Biochemist: The site on our target, a mayfly acylphosphatase, is mostly helical and mixes aromatic and small hydrophobic side chains with lysines and acids. How does an antibody Fv cover the greasy parts while accommodating the charges?

The target sequence: MDWSEHSPLNGELISVDFEVFGKVQGVSYRKYAVAAAEKFNVRGWCKNTAKGSVRGNIEGPKAQVYLMKDWIRNEGSPYSKTESVEFGMEINIPSYKYTDFSSMEEEDKEEEN

The starting binder: VH: QVQLQHSGGGLEQPGGSLRISCAASGFTFSSNLMSWVRQAPGKGLQWVSTIYSLIDLTHYADSVRGRFTVSRDTSKNMVYLQMNSLRVEDTALYYCVKHSIFDSFWGQGTLVTVSS VL: DIQMTQSPATLSVSPGETVTLSCRASQSVRSLLAWYRHKAGQAPMILVSGASTRASGAPARFSGSGYGTEFTLTITSLQSEDFAVYYCLQDNFLTGTFGQGTKVEVK

Backbone model:
């Protein structure tokens, strides 16, 4: 990957939590987020929350994480309407925690007892 | 609705300079990934340059590195390609492209001709 | 640099036929492979992204497959608008490499 040209942010692995609000459930948001993460080569997870938001984590090289943050902030899935997004602190990490970016089980749908 | 309107283009001599432009609407320009793709007469598509303005990230094909500069003006929703030290092989139809996850949006292109 | 090699260079077929176009990458691009149809006088049209995901405007007769270095585009029941040049693209959002193209022409 030739990301180091003209960017001091390439090569540094970071992790950041997020939560996105608006019309973001029932609009294939998590499916598109998985596809976006695959395209940007970032890892992590996302899930629907009981309050109607989507939350998750992104990890990867800083430039690629910023591409994913931009997609979350400014694009979303085709029928989504992002009203706001919260990003947590960006934390430097020594290595990946996850092997891919996955859609996790929904909080209000995890009733398998 | 994404719309990409080209301007600029024309005839230049080898060693000359030209700037081509792409006006964008229907998305937040400063936060998007844009690229330039060209097609020389009788040839295939060639990726030229990429700009992602959120982190001021640019990338260039080896054939244009050091001669071309991609830039943006977010107040005018414009992407530019400044082409210096032009060569005959830079003759092509130049497209600007906005990328999304499953789709891409292309302008209709602008012709640049470099000849003596 | 990644090189993308398409085969065949030219394919002569009749309307209604099913064809398969191939694209090989010089090193793994995982699933970051797109297919385009380019008709003369028009901007290129994306058909498939992520190796196998059909783009929203692409007809259902187009399907893609592959991972890593070997990829295919299948077109079932060719229509008149499908006689065009097809390109594969390695696309990681910051860099791209097109294959040299496959021309699909009427027999």
């Amino acid at each position: 990957m030739d990301w180091s040209e003209h960017s001091p942010l390439n090569g540094e692995l970071i992790s950041v939590d997020f939560e996105v609000f608006g019309k973001v459930q029932g609009v294939s948001y998590r499916k598109y987020a998985v596809a976006a993460a695959e395209k940007f080569n970032v890892r992590g997870w996302c899930k629907n929350t009981a309050k109607g938001s989507v939350r998750g984590n992104i990890e990867g090289p800083k430039a690629q994480v910023y591409l994913m943050k931009d997609w979350i902030r400014n694009e979303g899935s085709p029928y989504s309407k992002t009203e706001s997004v919260e990003f947590g602190m960006e934390i430097n990490i020594p290595s990946y925690k996850y092997t891919d970016f996955s859609s996790m089980e929904e909080e209000d749908k995890e009733e398998e007892n | 609705q994404v719309q990409l309107q080209h301007s600029g283009g024309g005839l230049e001599q080898p060693g000359g300079s030209l700037r081509i432009s792409c006006a964008a609407s229907g998305f937040t320009f400063s936060s998007n990934l844009m690229s330039w793709v060209r097609q020389a007469p009788g040839k295939g598509l060639q990726w030229v340059s990429t700009i992602y303005s959120l982190i001021d990230l640019t990338h260039y094909a080896d054939s244009v590195r050091g001669r071309f500069t991609v830039s943006r003006d977010t107040s005018k929703n414009m992407v530019y390609l400044q082409m210096n030290s032009l060569r005959v092989e830079d003759t092509a139809l130049y497209y600007c492209v906005k990328h999304s996850i499953f789709d891409s949006f292309w302008g209709q292109g602008t012709l640049v001709t470099v000849s003596s | 640099d990644i090189q993308m090699t398409q085969s065949p260079a030219t394919l002569s077929v009749s309307p209604g036929e099913t064809v398969t176009l191939s694209c090989r990458a010089s090193q793994s691009v995982r699933s970051l492979l797109a297919w385009y149809r380019h008709k003369a006088g028009q901007a290129p049209m994306i058909l498939v992204s992520g190796a196998s995901t059909r783009a929203s405007g692409a007809p259902a007769r187009f399907s893609g497959s592959g991972y890593g270095t070997e990829f295919t585009l299948t077109i079932t029941s060719l229509q008149s608008e499908d006689f065009a040049v097809y390109y594969c693209l390695q696309d990681n959002f910051l860099t791209g490499t097109f294959g040299q193209g496959t021309k699909v022409e009427v027999k």

Structural biologist: Every structure and outcome here is computed, not measured. Binder residues carry HC or LC, for heavy or light chain, numbered sequentially along each. Unlabelled residues are the target's.

Biochemist: For the first round, does HC His99Glu + LC Thr53Phe help or hurt?

Structural biologist: It helps greatly, by prediction, and becomes the parent sequence. LC Thr53 has no steady contact, whereas the phenylalanine in this CDR-L2 position lies against Lys31, Tyr32 and Ala35, plausibly burying nonpolar helix surface. Neither residue at HC 99 holds a steady contact, but the pose shifts, so the credit stays shared.

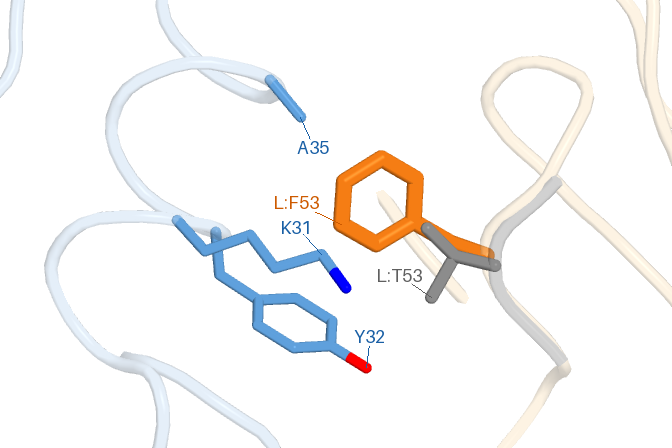
LC Thr53Phe near Lys31, Tyr32 and Ala35, with the old binder laid onto the new pose, the old side chain gray, the new orange and target residues blue. Only one of the repeated predictions is pictured each time, with dashes for its possible hydrogen bonds; the text follows the consensus of the predictions, so the two can differ.

Biochemist: Is binding worse or better with HC Ile101Val + LC Asp91His?

Structural biologist: Better in the model, so both carry forward. The smaller valine in CDR-H3 keeps Ala36, Phe40 and Trp71 but releases Lys39. LC His91 only grazes Lys39, giving up the aspartate's salt bridge, while LC Arg30 gains a hydrogen bond to the Glu38 backbone. These contacts don't readily explain the gain.

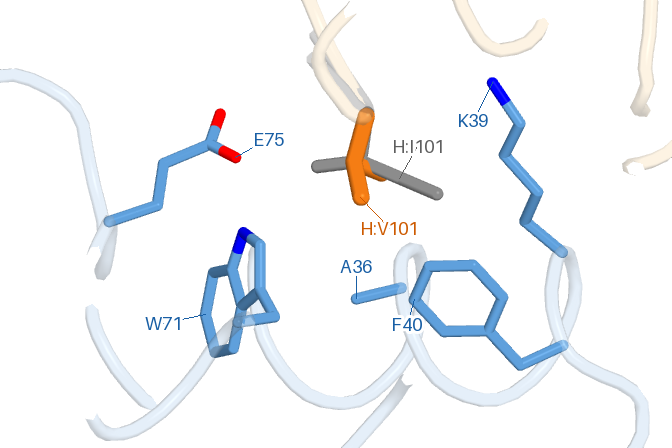
HC Ile101Val beside Ala36, Lys39, Phe40 and Trp71.

Biochemist: Would I regret ordering HC Tyr52Ile + LC Ser31Val?

Structural biologist: Probably; predicted binding worsens, and the parent sequence stays. In CDR-H2, the tyrosine rests on Leu67, which isoleucine hardly reaches. In CDR-L1, valine still touches Glu38 but loses the serine's hydrogen bonds to it. Either loss could matter.

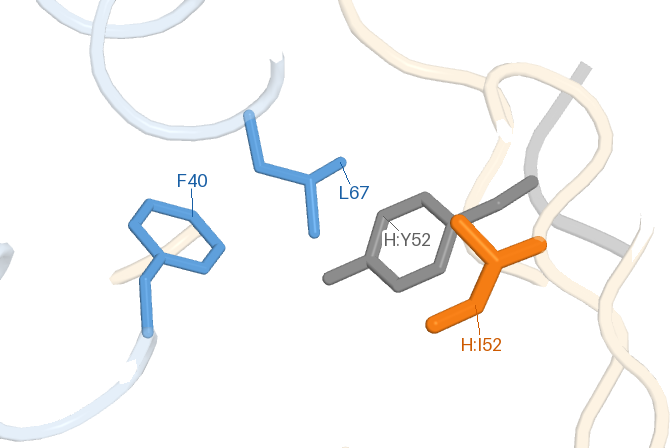
HC Tyr52Ile beside Phe40 and Leu67.

Biochemist: Say we engineer in HC Phe102Trp + LC Leu32Ala + LC Phe93Pro. Gain or loss?

Structural biologist: A predicted loss, so we drop them. Tryptophan keeps the phenylalanine's contacts with Tyr32, Ala35, Ala36 and Trp71 and adds Glu75. However, LC Ala32 largely withdraws from Glu38 and Lys39, LC Pro93 loses Leu67, and the pose shifts. The smaller LC side chains may leave gaps.

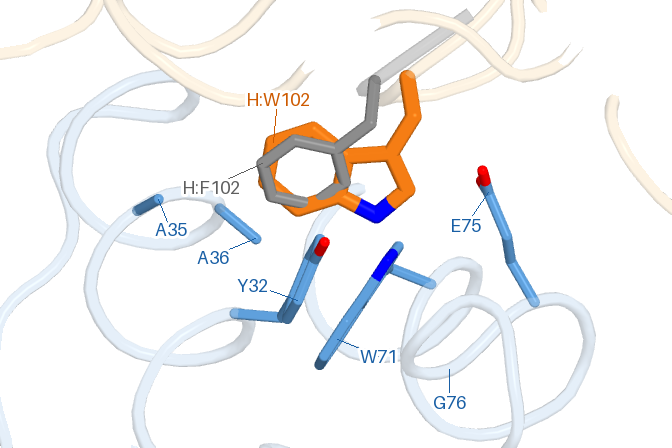
HC Phe102Trp among Tyr32, Ala35, Ala36, Trp71 and Glu75.

Biochemist: Does HC Ser31Gly + HC Tyr52Glu + LC Phe53Thr weaken or strengthen the grip?

Structural biologist: It weakens the modelled grip and is discarded. LC Thr53 abandons Lys31, Tyr32 and Ala35. HC Glu52 still touches Leu67, but puts a charge against a hydrophobic side chain. HC 31 is marginal before and after.

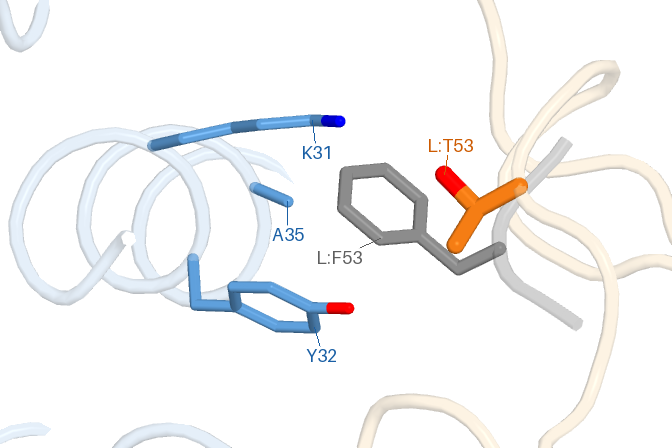
LC Phe53Thr beside Lys31, Tyr32 and Ala35.

Biochemist: Would HC Phe29Ser + HC Ser100Leu + LC Leu32Pro strengthen the grip?

Structural biologist: Yes, by prediction, giving a new parent sequence. HC Leu100 lies against Glu75 where serine hydrogen-bonded, LC Pro32 keeps Lys39 but leaves Glu38, and HC Ser29 just brushes Asn74. New hydrogen bonds join HC Tyr52 to the Tyr66 backbone and the HC Phe102 backbone to Glu75. The loops may be better seated, though no single edit can claim that.

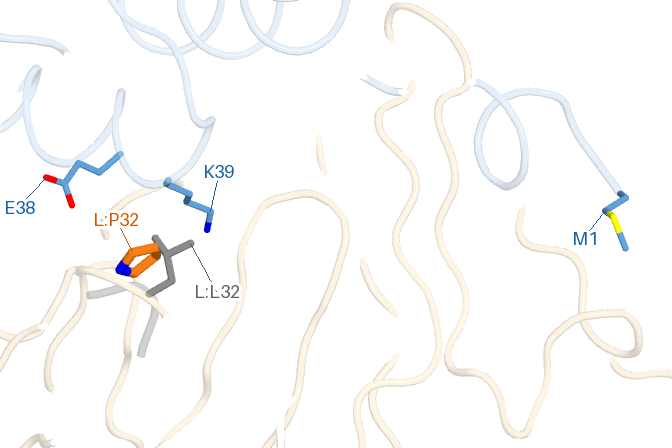
LC Leu32Pro beside Glu38 and Lys39.

Biochemist: Rate LC Arg30His + LC Phe53Gly + LC His91Tyr: helps, hurts or neutral?

Structural biologist: It hurts badly in the prediction and is dropped. LC His30 loses Glu38, and glycine leaves only a faint touch on Tyr32 where the ring covered the helix. LC Tyr91 gains packing and a backbone hydrogen bond with Lys39, apparently too little to compensate.

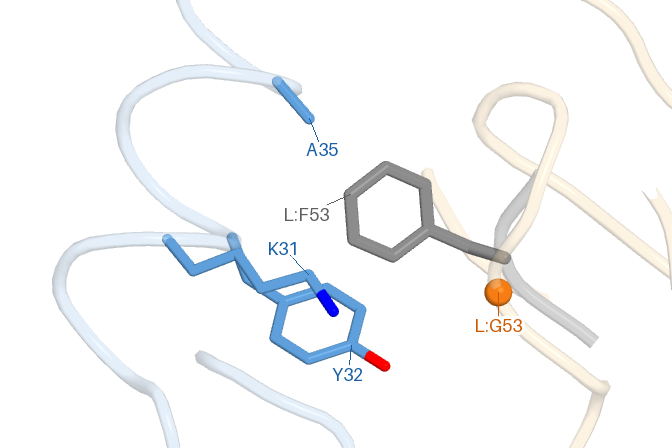
LC Phe53Gly beside Lys31, Tyr32 and Ala35.

Biochemist: Worse or better with LC Phe53Val + LC Leu94Val?

Structural biologist: Predicted worse, so the parent sequence stands. LC Val53 keeps Tyr32 but misses Lys31 and Ala35, suggesting that hydrophobicity without reach is insufficient. LC 94 loses only a glancing contact with Leu9.

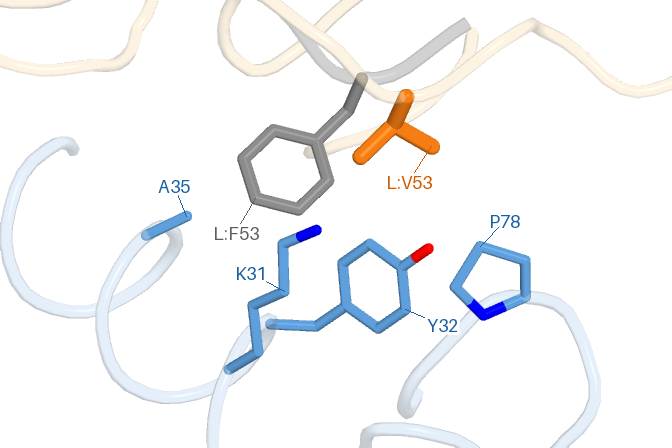
LC Phe53Val beside Lys31, Tyr32 and Ala35.

Biochemist: Is HC Leu100Ser + LC Phe53Asn an order I'd regret?

Structural biologist: Probably; computed binding falls sharply, and neither is kept. HC Ser100 regains its hydrogen bond to Glu75. LC Asn53 hydrogen-bonds to Lys31 and touches Tyr32, but loses Ala35. Such bonds compete with water and may not repay the lost nonpolar packing.

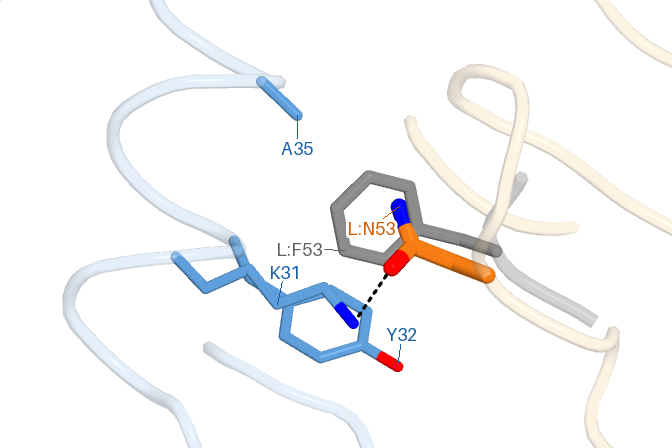
LC Phe53Asn beside Lys31, Tyr32 and Ala35.

Biochemist: Suppose we introduce HC Tyr52Pro + HC Glu99Arg. Gain, loss or no real change?

Structural biologist: A large predicted loss, so we keep neither. In the current parent sequence, HC Tyr52 sits on Tyr66 and Leu67 and hydrogen-bonds to Asp70 and the Tyr66 backbone; proline does none of this. HC Glu99 now forms a salt bridge with Lys39, which arginine loses and, being positive, may repel.

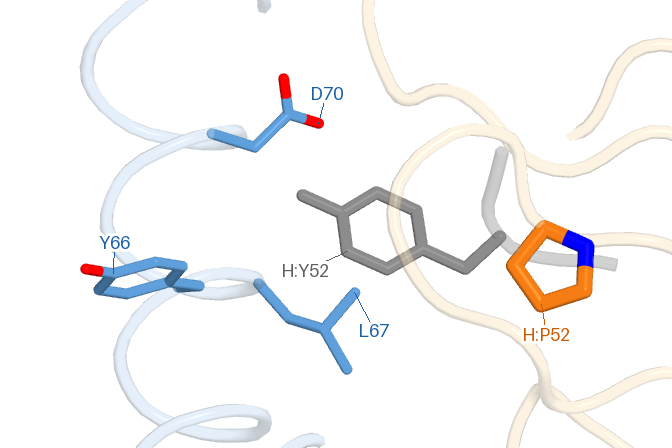
HC Tyr52Pro beside Tyr66, Leu67 and Asp70.

Biochemist: Does HC Thr58Ser + LC Phe53Trp loosen or tighten the hold?

Structural biologist: It loosens the modelled hold greatly and is set aside. Tryptophan touches the same residues as phenylalanine, and HC Ser58 adds a backbone hydrogen bond with Ser4. HC Tyr52 loses its bond to Tyr66, but the contacts don't account for so large a drop.

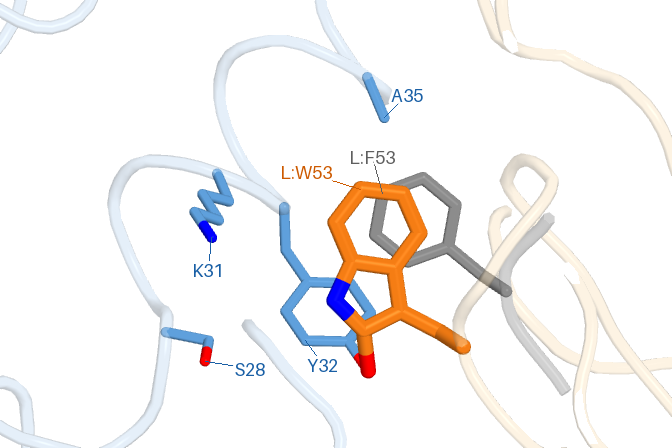
LC Phe53Trp beside Ser28, Lys31, Tyr32 and Ala35.

Biochemist: Would HC Ser29Ile + HC Leu57Gly strengthen binding?

Structural biologist: No, predicted binding stays roughly level, and the parent sequence remains. Both positions look peripheral: HC 29 loses a faint touch on Asn74, and HC 57 trades grazing Trp3 and Ala63 for grazing His6. HC Tyr52 loses its Tyr66 bond here too, so that bond alone seems not to be decisive.

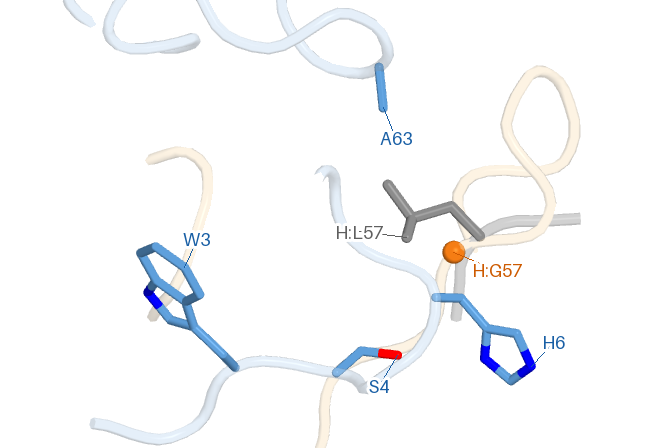
HC Leu57Gly near Trp3, Ser4, His6 and Ala63.

Biochemist: How do you rate HC Val101Ile + HC Phe102Leu?

Structural biologist: It hurts, in the model, and isn't kept. Isoleucine adds Ala35, but leucine loses Ala36, Trp71 and the backbone bond to Glu75, while LC Phe53 slips off Tyr32 and Ala35. The ring at HC 102 may both fill this patch and support its LC neighbour.

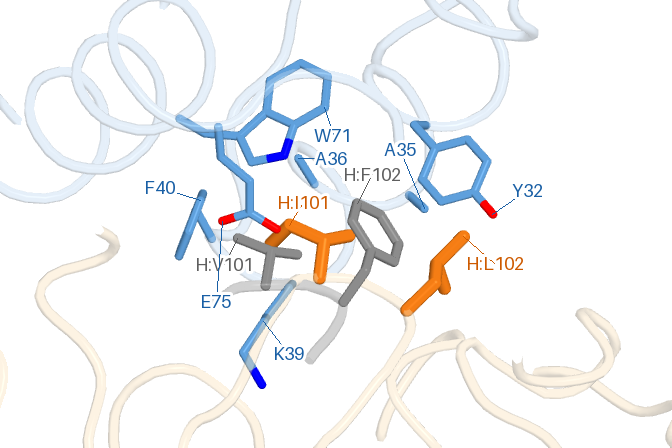
HC Val101Ile + HC Phe102Leu among Tyr32, Ala35, Ala36, Phe40, Trp71 and Glu75.

Biochemist: Is binding worse or better with HC Thr58Gly + LC Phe53Thr + LC Phe93Leu?

Structural biologist: Far worse by prediction, so the parent sequence holds. LC Thr53 retains only Tyr32. In CDR-L3, leucine keeps Phe40 and Gln64 but loses Leu9 and Leu67. HC 58 has no steady contact either way. The pose shifts, perhaps because both LC rings are gone.

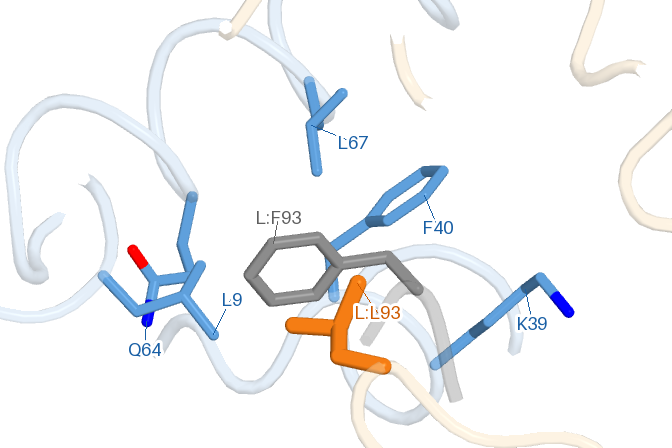
LC Phe93Leu beside Leu9, Phe40, Gln64 and Leu67.

Biochemist: Would I regret HC Tyr52Lys + LC Arg30Tyr?

Structural biologist: Probably; predicted binding is much poorer, and we drop both. The edits replace the tyrosine that engages Tyr66, Leu67 and Asp70 and the arginine lying against Glu38. The variant has no reliable modelled position on the target, so I can't describe its new contacts.

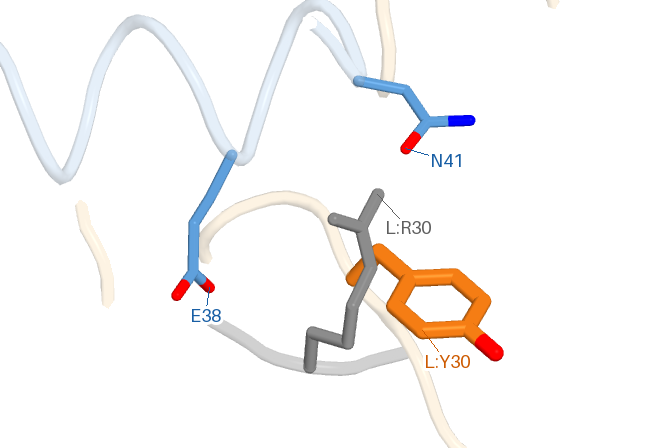
LC Arg30Tyr near Glu38 and Asn41, with the variant laid onto the parent sequence's pose.

Biochemist: Say we build in HC Val101Lys + HC Phe102Asn. Gain or loss?

Structural biologist: A steep computed loss, not carried forward. The pose shifts, and lysine leaves Ala36, Phe40 and Trp71 to hydrogen-bond with the backbones of Glu75 and Ser77. Asparagine keeps only Tyr32 and picks up Pro78. Polar side chains seem unsuited to the hydrophobic patch they vacate.

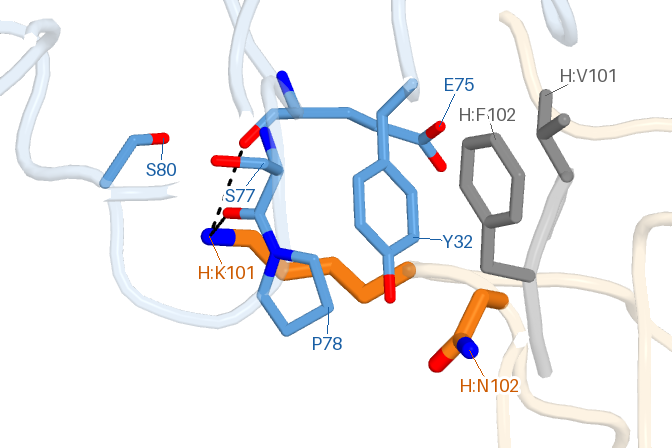
HC Val101Lys + HC Phe102Asn near Tyr32, Glu75, Ser77 and Pro78, with the old binder laid onto the new pose.

Biochemist: Does HC Tyr52Trp + LC Pro32Phe weaken or strengthen the grip?

Structural biologist: It weakens the predicted grip greatly and is discarded. Tryptophan touches Trp3, Phe40 and Leu67 but loses the tyrosine's hydrogen bonds. LC Phe32 adds Glu38, yet the pose shifts and LC Phe93 leaves Leu9, Gln64 and Leu67. The extra bulk may disturb the fit.

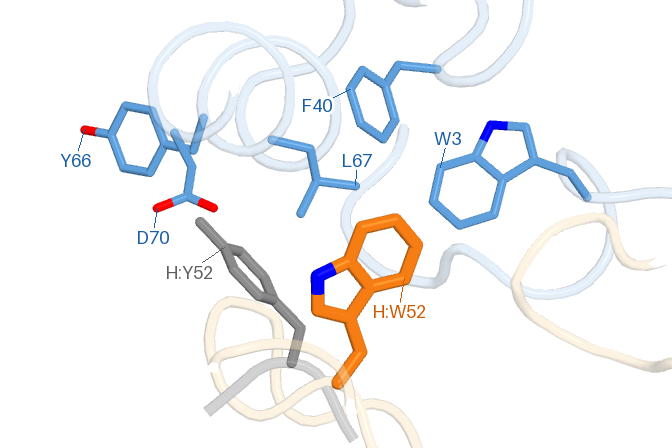
HC Tyr52Trp among Trp3, Phe40, Tyr66, Leu67 and Asp70.

Biochemist: Would HC Ser29Tyr + HC Tyr52His + LC Arg30Ile strengthen it?

Structural biologist: No, the modelled grip weakens, and the parent sequence stays. The shorter histidine loses Tyr66 and Asp70 and scarcely meets Leu67. LC Ile30 leaves Glu38, and LC Ser31 loses its hydrogen bond there as the pose shifts. HC 29 still only brushes Asn74.

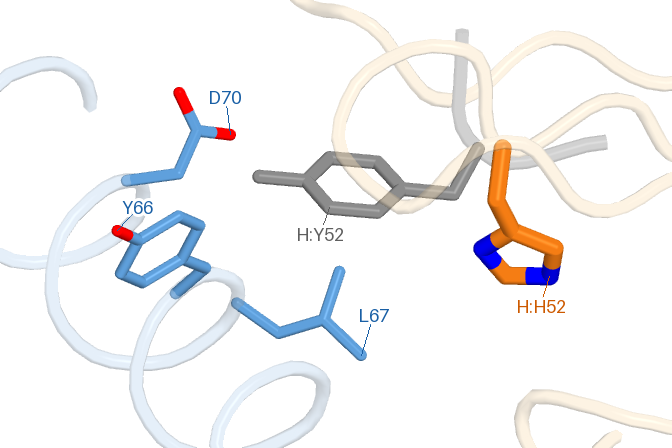
HC Tyr52His beside Tyr66, Leu67 and Asp70.

Biochemist: Which design comes out best?

Structural biologist: The parent sequence from round six, with a confidently modelled interface and far better predicted binding than the start. It carries HC Phe29Ser + HC His99Glu + HC Ser100Leu + HC Ile101Val + LC Leu32Pro + LC Thr53Phe + LC Asp91His.

Its sequence: VH: QVQLQHSGGGLEQPGGSLRISCAASGFTSSSNLMSWVRQAPGKGLQWVSTIYSLIDLTHYADSVRGRFTVSRDTSKNMVYLQMNSLRVEDTALYYCVKELVFDSFWGQGTLVTVSS VL: DIQMTQSPATLSVSPGETVTLSCRASQSVRSPLAWYRHKAGQAPMILVSGASFRASGAPARFSGSGYGTEFTLTITSLQSEDFAVYYCLQHNFLTGTFGQGTKVEVK

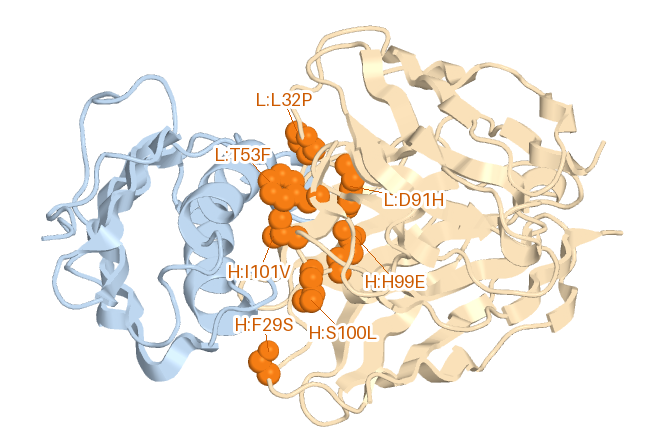
The whole final complex, with the target pale blue, the binder pale orange and side chains that differ from the start as orange spheres.

Biochemist: So what does this target want from a binder?

Structural biologist: The predictions favor closely fitted nonpolar side chains with polar partners around them. That means phenylalanine at LC 53 over Lys31, Tyr32 and Ala35; valine and phenylalanine at HC 101 and 102 against the patch around Ala36 and Trp71; and phenylalanine at LC 93 spanning Leu9, Phe40, Gln64 and Leu67. Tyrosine at HC 52 supplies both packing on Tyr66 and Leu67 and a hydrogen bond to Asp70. Among the target's charges, HC Glu99 pairs with Lys39, LC Arg30 and LC Ser31 meet Glu38, and HC Leu100 rests on Glu75.

Because the edits come in groups, these individual preferences are inferences. Still, the predictions argue against shrinking those rings or enlarging them to tryptophan, making the hydrophobic CDR-H3 tip polar, or placing a positive charge at HC 99.